Side-chain replacements in a minibinder against a TNFR-Cys domain-containing protein

The target was a TNFR-Cys domain-containing protein from Euteleostomi.

Target sequence: MDCSQTQYYLSGDCHPCLQCGPGQELSEDCGYGSGWSASCIPCSVKTYKEGWGYHNCKFCQSCKRINRHQKSLCTSKSNAICGECLPGFYSKTRMDGLQELECMPCGPSSTTEQQCSRKSQKSLAQD

Starting binder sequence: SAAIYRILARKFPRAVSKLGNQLEGMSTNRMLFKLLKFYRQEYKKTGDEKTLAIVEELEEMLAQ

The predicted pose of the binder on its target:
């Protein structure tokens, strides 16, 4: 018997996998016949899940890794929100006018970037 | 299917190399779930941002 993507096999039949709520994910993979013992457990550290679903908790974004200040912390139920570039970094504007997510280090190829001036970096250092 | 397997092997060569023939013959969504599990574990081990981008792409594909 072939169980669906959201079903596990037990005692001759296919059964629906548990759907976990915000801040929770399945303890083991469930679907295609596997996962009869899967249960909802809290998201592990540095992961979050905002709504109901069969999917695993997603990894929190790291504002440090994209060279940005952190505006809000990641919780088990919501992703982190990142702010402006860290001192010594700048963000390029895309062709559509939106900022690139990752801030790049200032250097010889970025000397004309306004964010790489000493004035721009000074405002972050005063905190 | 074989066509989807080849596309995924080109796009995600490390995972397909390690998982090998396990993926061949699976449905598209089942292949994507296996790839997602692989790269989630890789990111937990390495913290590599390129790996996280792959995880996020796979999550988006599965949300379709």
């Amino acid at each position: 018997m072939d169980c669906s993507q959201t079903q596990y096999y037990l005692s001759g039949d296919c059964h629906p996998c548990l759907q976990c709520g915000p801040g929770q994910e399945l303890s083991e993979d469930c679907g295609y016949g596997s996962g009869w013992s899967a249960s909802c457990i809290p998201c592990s550290v540095k992961t979050y899940k905002e709504g109901w679903g069969y999917h695993n908790c997603k990894f929190c974004q790291s504002c440090k890794r994209i060279n940005r200040h952190q505006k809000s912390l990641c919780t088990s139920k919501s992703n982190a929100i990142c702010g402006e570039c860290l001192p010594g970094f700048y963000s390029k504007t895309r062709m559509d006018g939106l900022q690139e997510l990752e801030c790049m280090p200032c250097g010889p190829s970025s000397t004309t970037e306004q964010q790489c001036s000493r004035k721009s970096q000074k405002s972050l250092a005063q905190d | 299917s074989a066509a989807i397997y080849r596309i995924l092997a080109r796009k995600f060569p490390r995972a397909v190399s390690k998982l090998g023939n396990q993926l061949e013959g699976m449905s598209t969504n089942r292949m994507l779930f296996k790839l997602l599990k692989f790269y989630r574990q890789e990111y937990k081990k390495t913290g590599d941002e390129k790996t996280l981008a792959i995880v996020e792409e796979l999550e988006e594909m599965l949300a379709q």

All structures were predicted, and every binding outcome was computed from them rather than measured.

The first variant, L52V, scored below the starting design, which remained the reference, the best design so far. Leu52, in the binder's fourth helix, had packed against target Phe59. With valine, no reliable binding pose was obtained. Valine is shorter and branches closer to the backbone, so it may have been unable to reach the aromatic ring as leucine did.

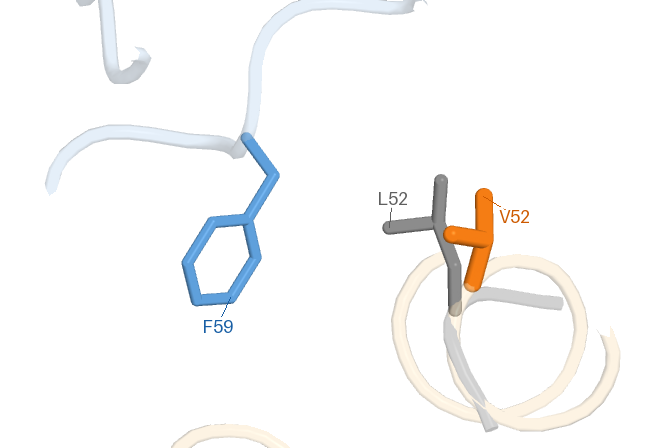
L52V overlaid on the earlier pose beside target Phe59, with the old side chain gray, the new one orange and target residues blue. These views use one predicted model apiece and draw its polar contacts as dashes; the description keeps to bonds found in a majority of the models.

E49M was predicted to strengthen binding greatly and became the reference. Both the old glutamate and the new methionine in helix 4 packed against target Arg65, while a salt bridge between binder Arg40 and target Glu25 disappeared. The contacts did not readily explain the gain, although a flexible, nonpolar side chain may have better suited the hydrocarbon portion of the arginine.

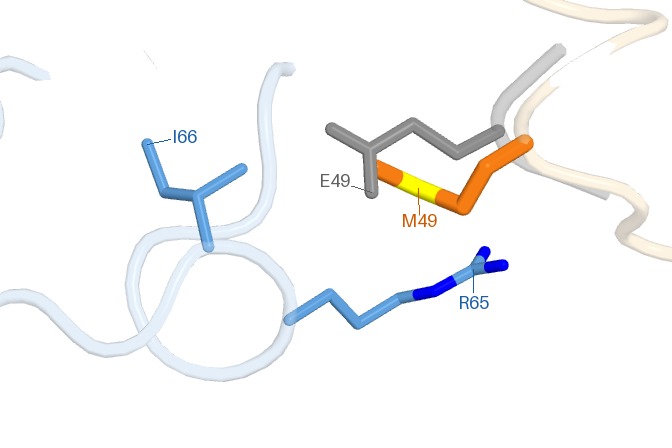
E49M with target Arg65 and Ile66.

With Y43F, predicted affinity decreased sharply, and tyrosine was kept. In the reference, this helix 3 residue packed against target Phe59 and hydrogen-bonded to target Arg65. Phenylalanine preserved the ring contact but lost the hydrogen bond. Since the two residues differ only by a hydroxyl, that group appeared to be an important link to Arg65.

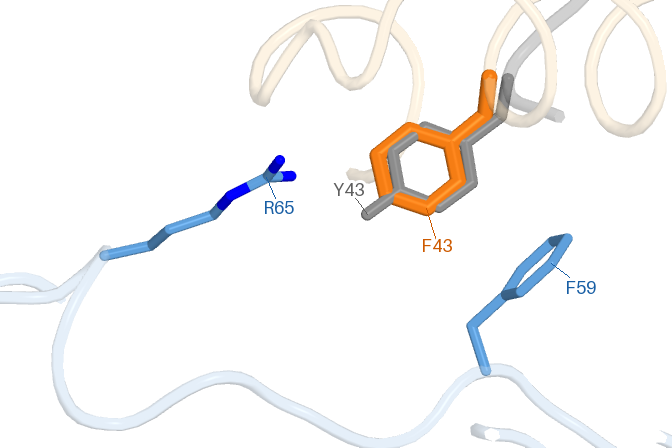
Y43F with target Phe59 and Arg65.

V55L came out far behind in the prediction and was discarded. Binder Val55, in helix 4, had rested against target Phe59, whereas the leucine variant could not be placed on the target with confidence. The replacement kept the position hydrophobic, suggesting that the difficulty lay in fitting a larger, differently branched side chain.

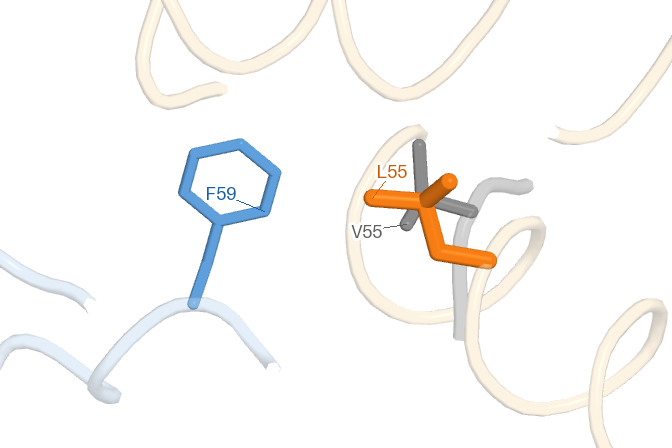
V55L beside target Phe59.

The loop replacement G47S scored above the reference and was carried forward with Met49. Position 47, between binder helices 3 and 4, made a backbone hydrogen bond to target Arg65 both before and after the change, so no new contact accounted for the improvement. Serine allows fewer backbone conformations than glycine and may have steadied the loop.

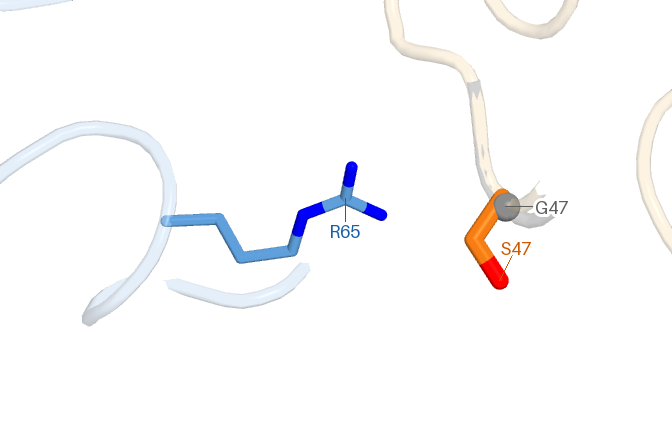
G47S beside target Arg65.

R40E was predicted to weaken binding severely and was rejected. From binder helix 3, Arg40 had packed against target Asn56 and Phe59 and hydrogen-bonded to the backbone of target Cys57. The glutamate variant gave no dependable pose. Glutamate lacks arginine's reach and its hydrogen-bond donors, and its negative charge was probably unwelcome near target Glu25.

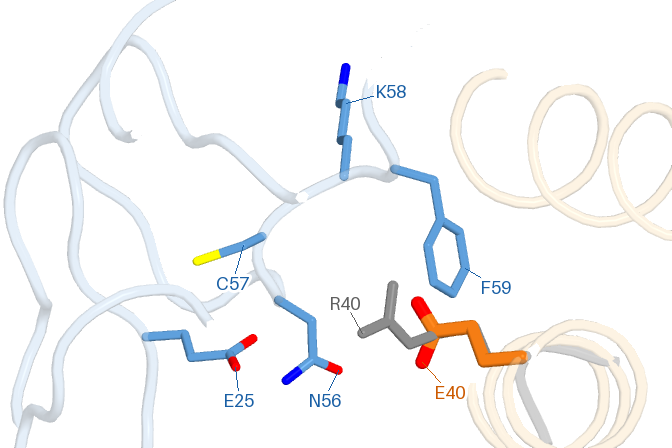
R40E superimposed on the earlier pose, with target Glu25, Asn56, Cys57, Lys58 and Phe59.

V55A scored far below the reference, so valine stayed. Trimming the binder side chain to a methyl group left the docking uncertain, presumably because too little remained to pack against target Phe59. Together with the leucine result, this suggested a closely fitted site that tolerated neither added nor reduced bulk.

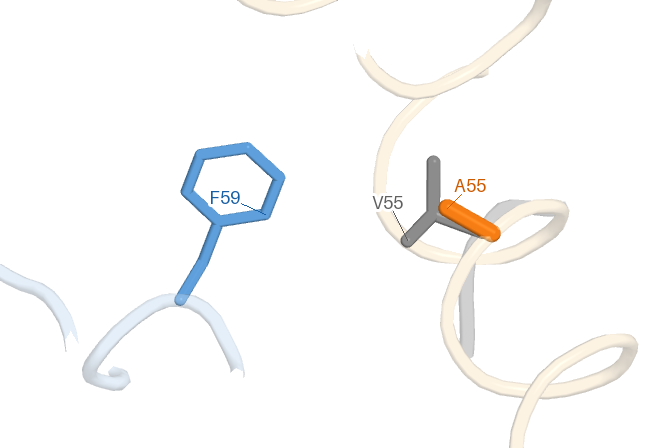
V55A overlaid on the earlier pose beside target Phe59.

Predicted affinity fell steeply with K37R, which was not retained. Lys37 in binder helix 3 packed against target Asp29 and formed a salt bridge with it, and arginine did the same. The contacts therefore left the loss unexplained. The broader guanidinium group may have fitted less well, and preserving the charge was evidently not enough.

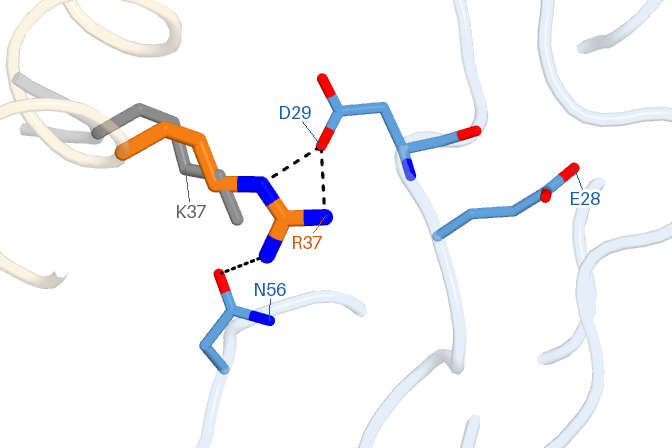
K37R with target Glu28, Asp29 and Asn56.

E59D came out well behind the reference in the prediction and was dropped. Glu59 in binder helix 4 had lain against target Lys58, but with aspartate the binding pose became unreliable. Aspartate carries the same charge on a chain one methylene shorter, so glutamate's length probably mattered for meeting the lysine.

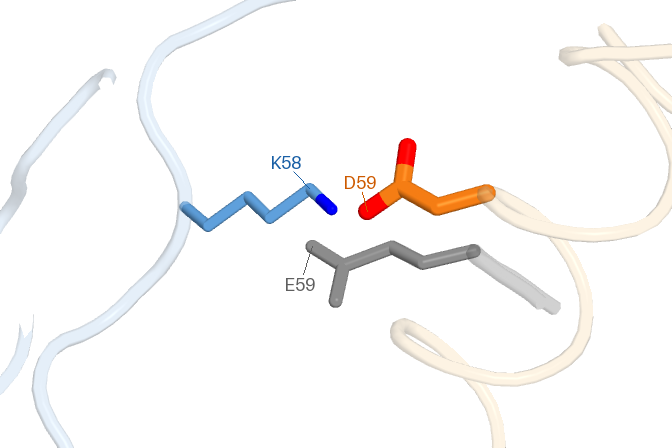
E59D beside target Lys58.

The charge reversal R30E scored far below the reference and was set aside. Glutamate still packed against target Tyr32, as arginine had from this helix 3 position, but elsewhere binder Tyr43 lost its hydrogen bond to target Arg65. Arginine can interact favorably with the face of an aromatic ring, and losing that attraction may have shifted the binder enough to disturb the distant bond.

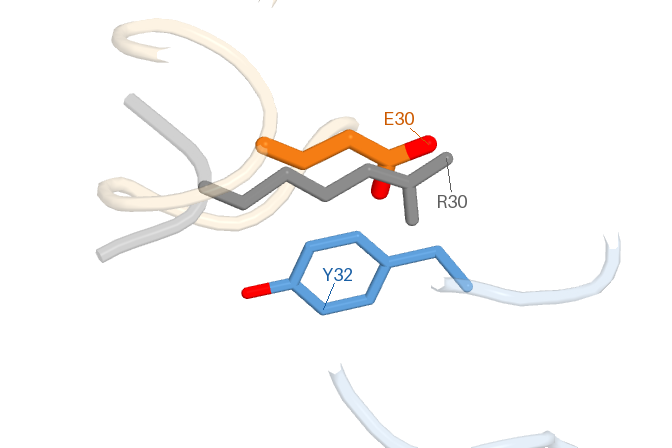
R30E beside target Tyr32.

S47D left predicted affinity essentially unchanged, and serine was kept. Aspartate in the binder loop preserved the backbone hydrogen bond to target Arg65 and added a salt bridge to the same residue. The attraction may have been offset by the cost of stripping water from the charged groups. Like serine, aspartate would restrain the loop more than glycine.

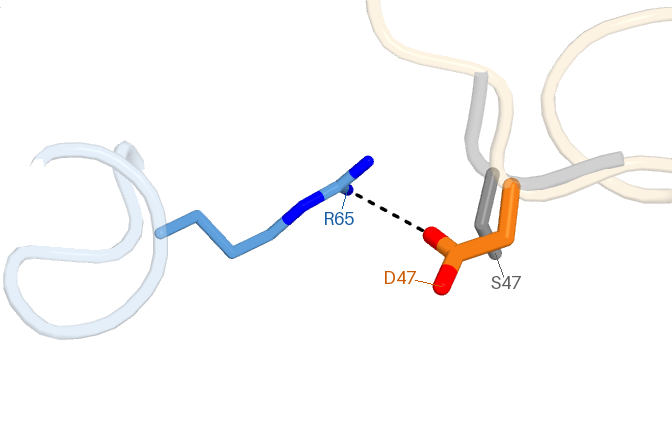
S47D beside target Arg65.

N29D scored about level with the reference and was not adopted. Asn29 in binder helix 3 only grazed target Gln5 and Tyr32, and aspartate retained just the faint contact with Gln5. With so little interaction at this stage, exchanging an amide for a carboxylate of similar size apparently mattered little.

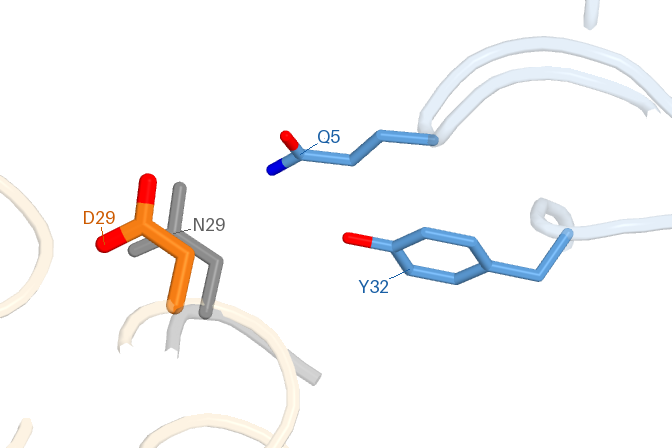
N29D with target Gln5 and Tyr32.

Predicted affinity increased with F33R, which joined Met49 and Ser47 in the reference. Phe33 in binder helix 3 had made no consistent contact with the target. Arginine hydrogen-bonded to the backbone of target Gln5 and Cys30 and packed against target Tyr32, while binder Asn29 gained a hydrogen bond to Tyr32. A long side chain with several donors seemed well matched to the available backbone carbonyls of these target loops.

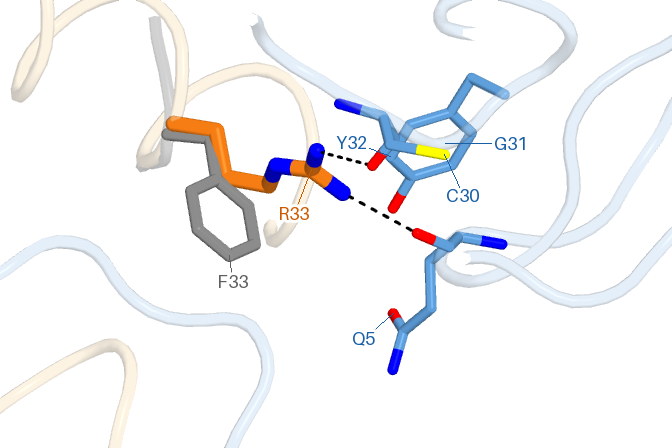
F33R with target Gln5, Cys30, Gly31 and Tyr32.

N29V was predicted to weaken binding, and asparagine remained. In the new reference, binder Asn29 hydrogen-bonded to both target Gln5 and Tyr32. Valine merely brushed them, and binder Arg33 also lost its packing against Tyr32. The position had tolerated aspartate before Arg33 was introduced, but it now appeared to belong to a polar network that a hydrocarbon side chain could not support.

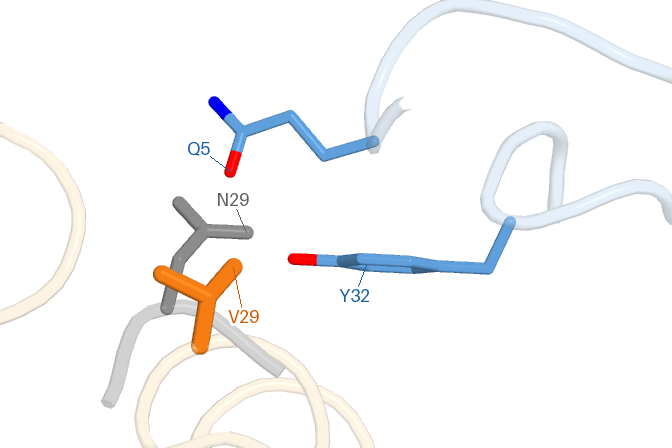
N29V with target Gln5 and Tyr32.

D48Q came out roughly even in the prediction, leaving the reference unchanged. Aspartate and glutamine at this binder loop position both made only marginal contact with target Arg65. Removing the negative charge had no apparent cost, which suggested that Asp48 contributed little despite the nearby arginine.

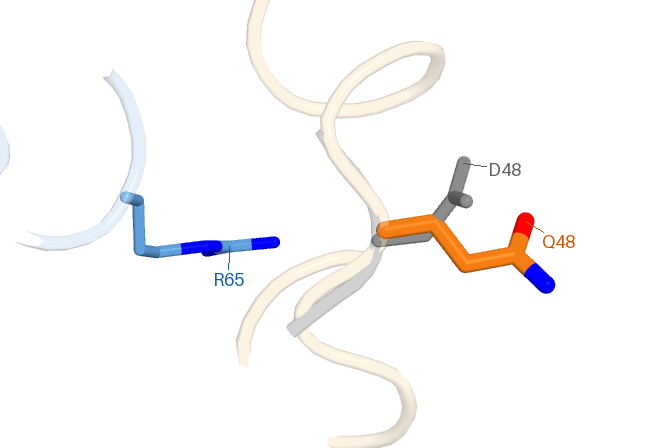
D48Q beside target Arg65.

E59K caused a large decrease in predicted affinity and was discarded. Binder Glu59 had packed against target Lys58, and no credible pose emerged with lysine in its place. Two neighboring positive charges would be expected to repel. Read alongside E59D, the result suggested that this position needed both a negative charge and sufficient length.

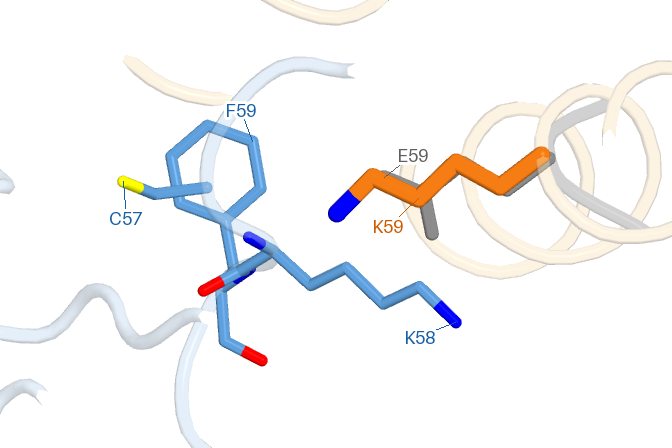
E59K laid onto the earlier pose, with target Cys57, Lys58 and Phe59.

M49L scored about the same as the reference, and methionine was retained. Leucine packed against target Arg65 from binder helix 4 just as methionine had. Their equivalence suggested that the earlier gain over glutamate came from nonpolar bulk at this position, with no special need for methionine's sulfur.

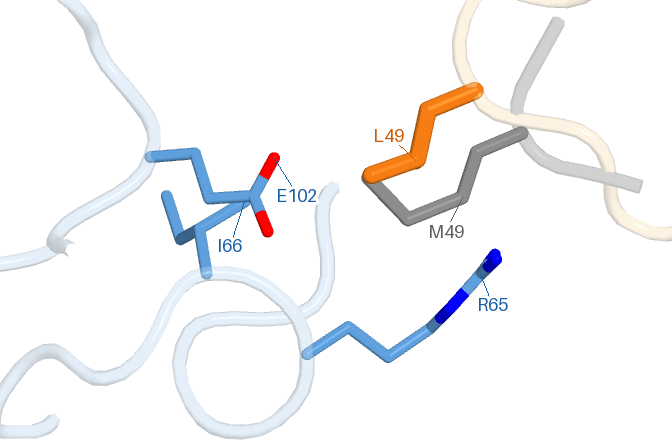
M49L with target Arg65, Ile66 and Glu102.

For S27I, the prediction was much weaker binding, and the replacement was rejected. Ser27, in the binder loop leading into helix 3, had made slight contact with target Tyr32, and isoleucine made no persistent target contact. So small a change hardly explained the loss. Serine often caps the start of a helix, a role isoleucine cannot fill, so the effect may have arisen within the binder.

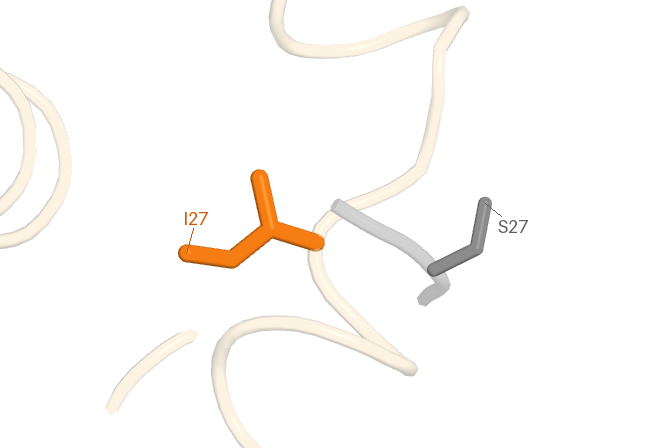
S27I with the old binder laid onto the new pose and no target residue close enough to be drawn.

R40E, tested on the reference that now contained Arg33, again scored far below it and was not kept. Binder Arg40 had still packed against target Asn56 and Phe59 and bonded to the backbone of target Cys57, and glutamate once more gave no trustworthy pose. The added contacts around target Tyr32 apparently could not compensate.

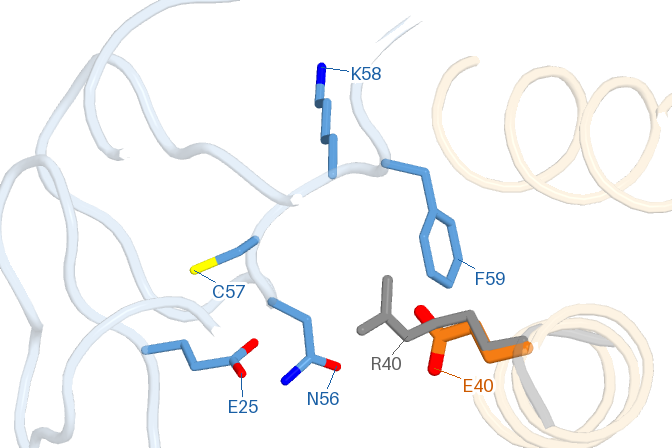
R40E superimposed on the earlier pose, with target Glu25, Asn56, Cys57, Lys58 and Phe59.

The best design overall carried F33R/G47S/E49M. It scored far above the starting design, and its interface was predicted with confidence.

Final binder sequence: SAAIYRILARKFPRAVSKLGNQLEGMSTNRMLRKLLKFYRQEYKKTSDMKTLAIVEELEEMLAQ

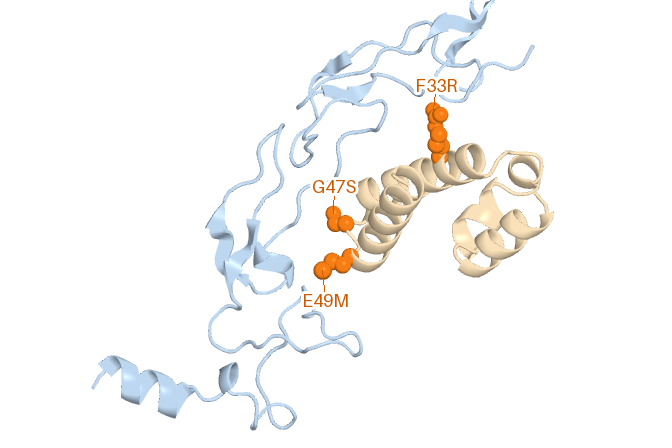
The final complex, with the target pale blue, the binder pale orange and side chains that differ from the start as orange spheres.

The predictions favored a close fit around target Phe59, supplied by binder Arg40, Tyr43, Lys44, Leu52 and Val55. Leucine was preferred to valine at 52, and valine to both leucine and alanine at 55, while Lys44 was not varied. Arg40 also bonded to the backbone of target Cys57. Target Arg65 was best served by the hydroxyl of binder Tyr43, a backbone hydrogen bond from serine or aspartate at 47, and methionine or leucine at 49.

Around target Gln5, Cys30 and Tyr32, the predictions favored binder arginines at 30 and 33, supported by the amide of Asn29. They also favored binder Lys37 opposite target Asp29 and binder Glu59 opposite target Lys58. The changes to avoid were charge reversals at binder positions 30, 40 and 59, valine at 29, isoleucine at 27, and the seemingly conservative K37R, Y43F and E59D, which kept a charge or a ring but altered shape, hydrogen bonding or reach.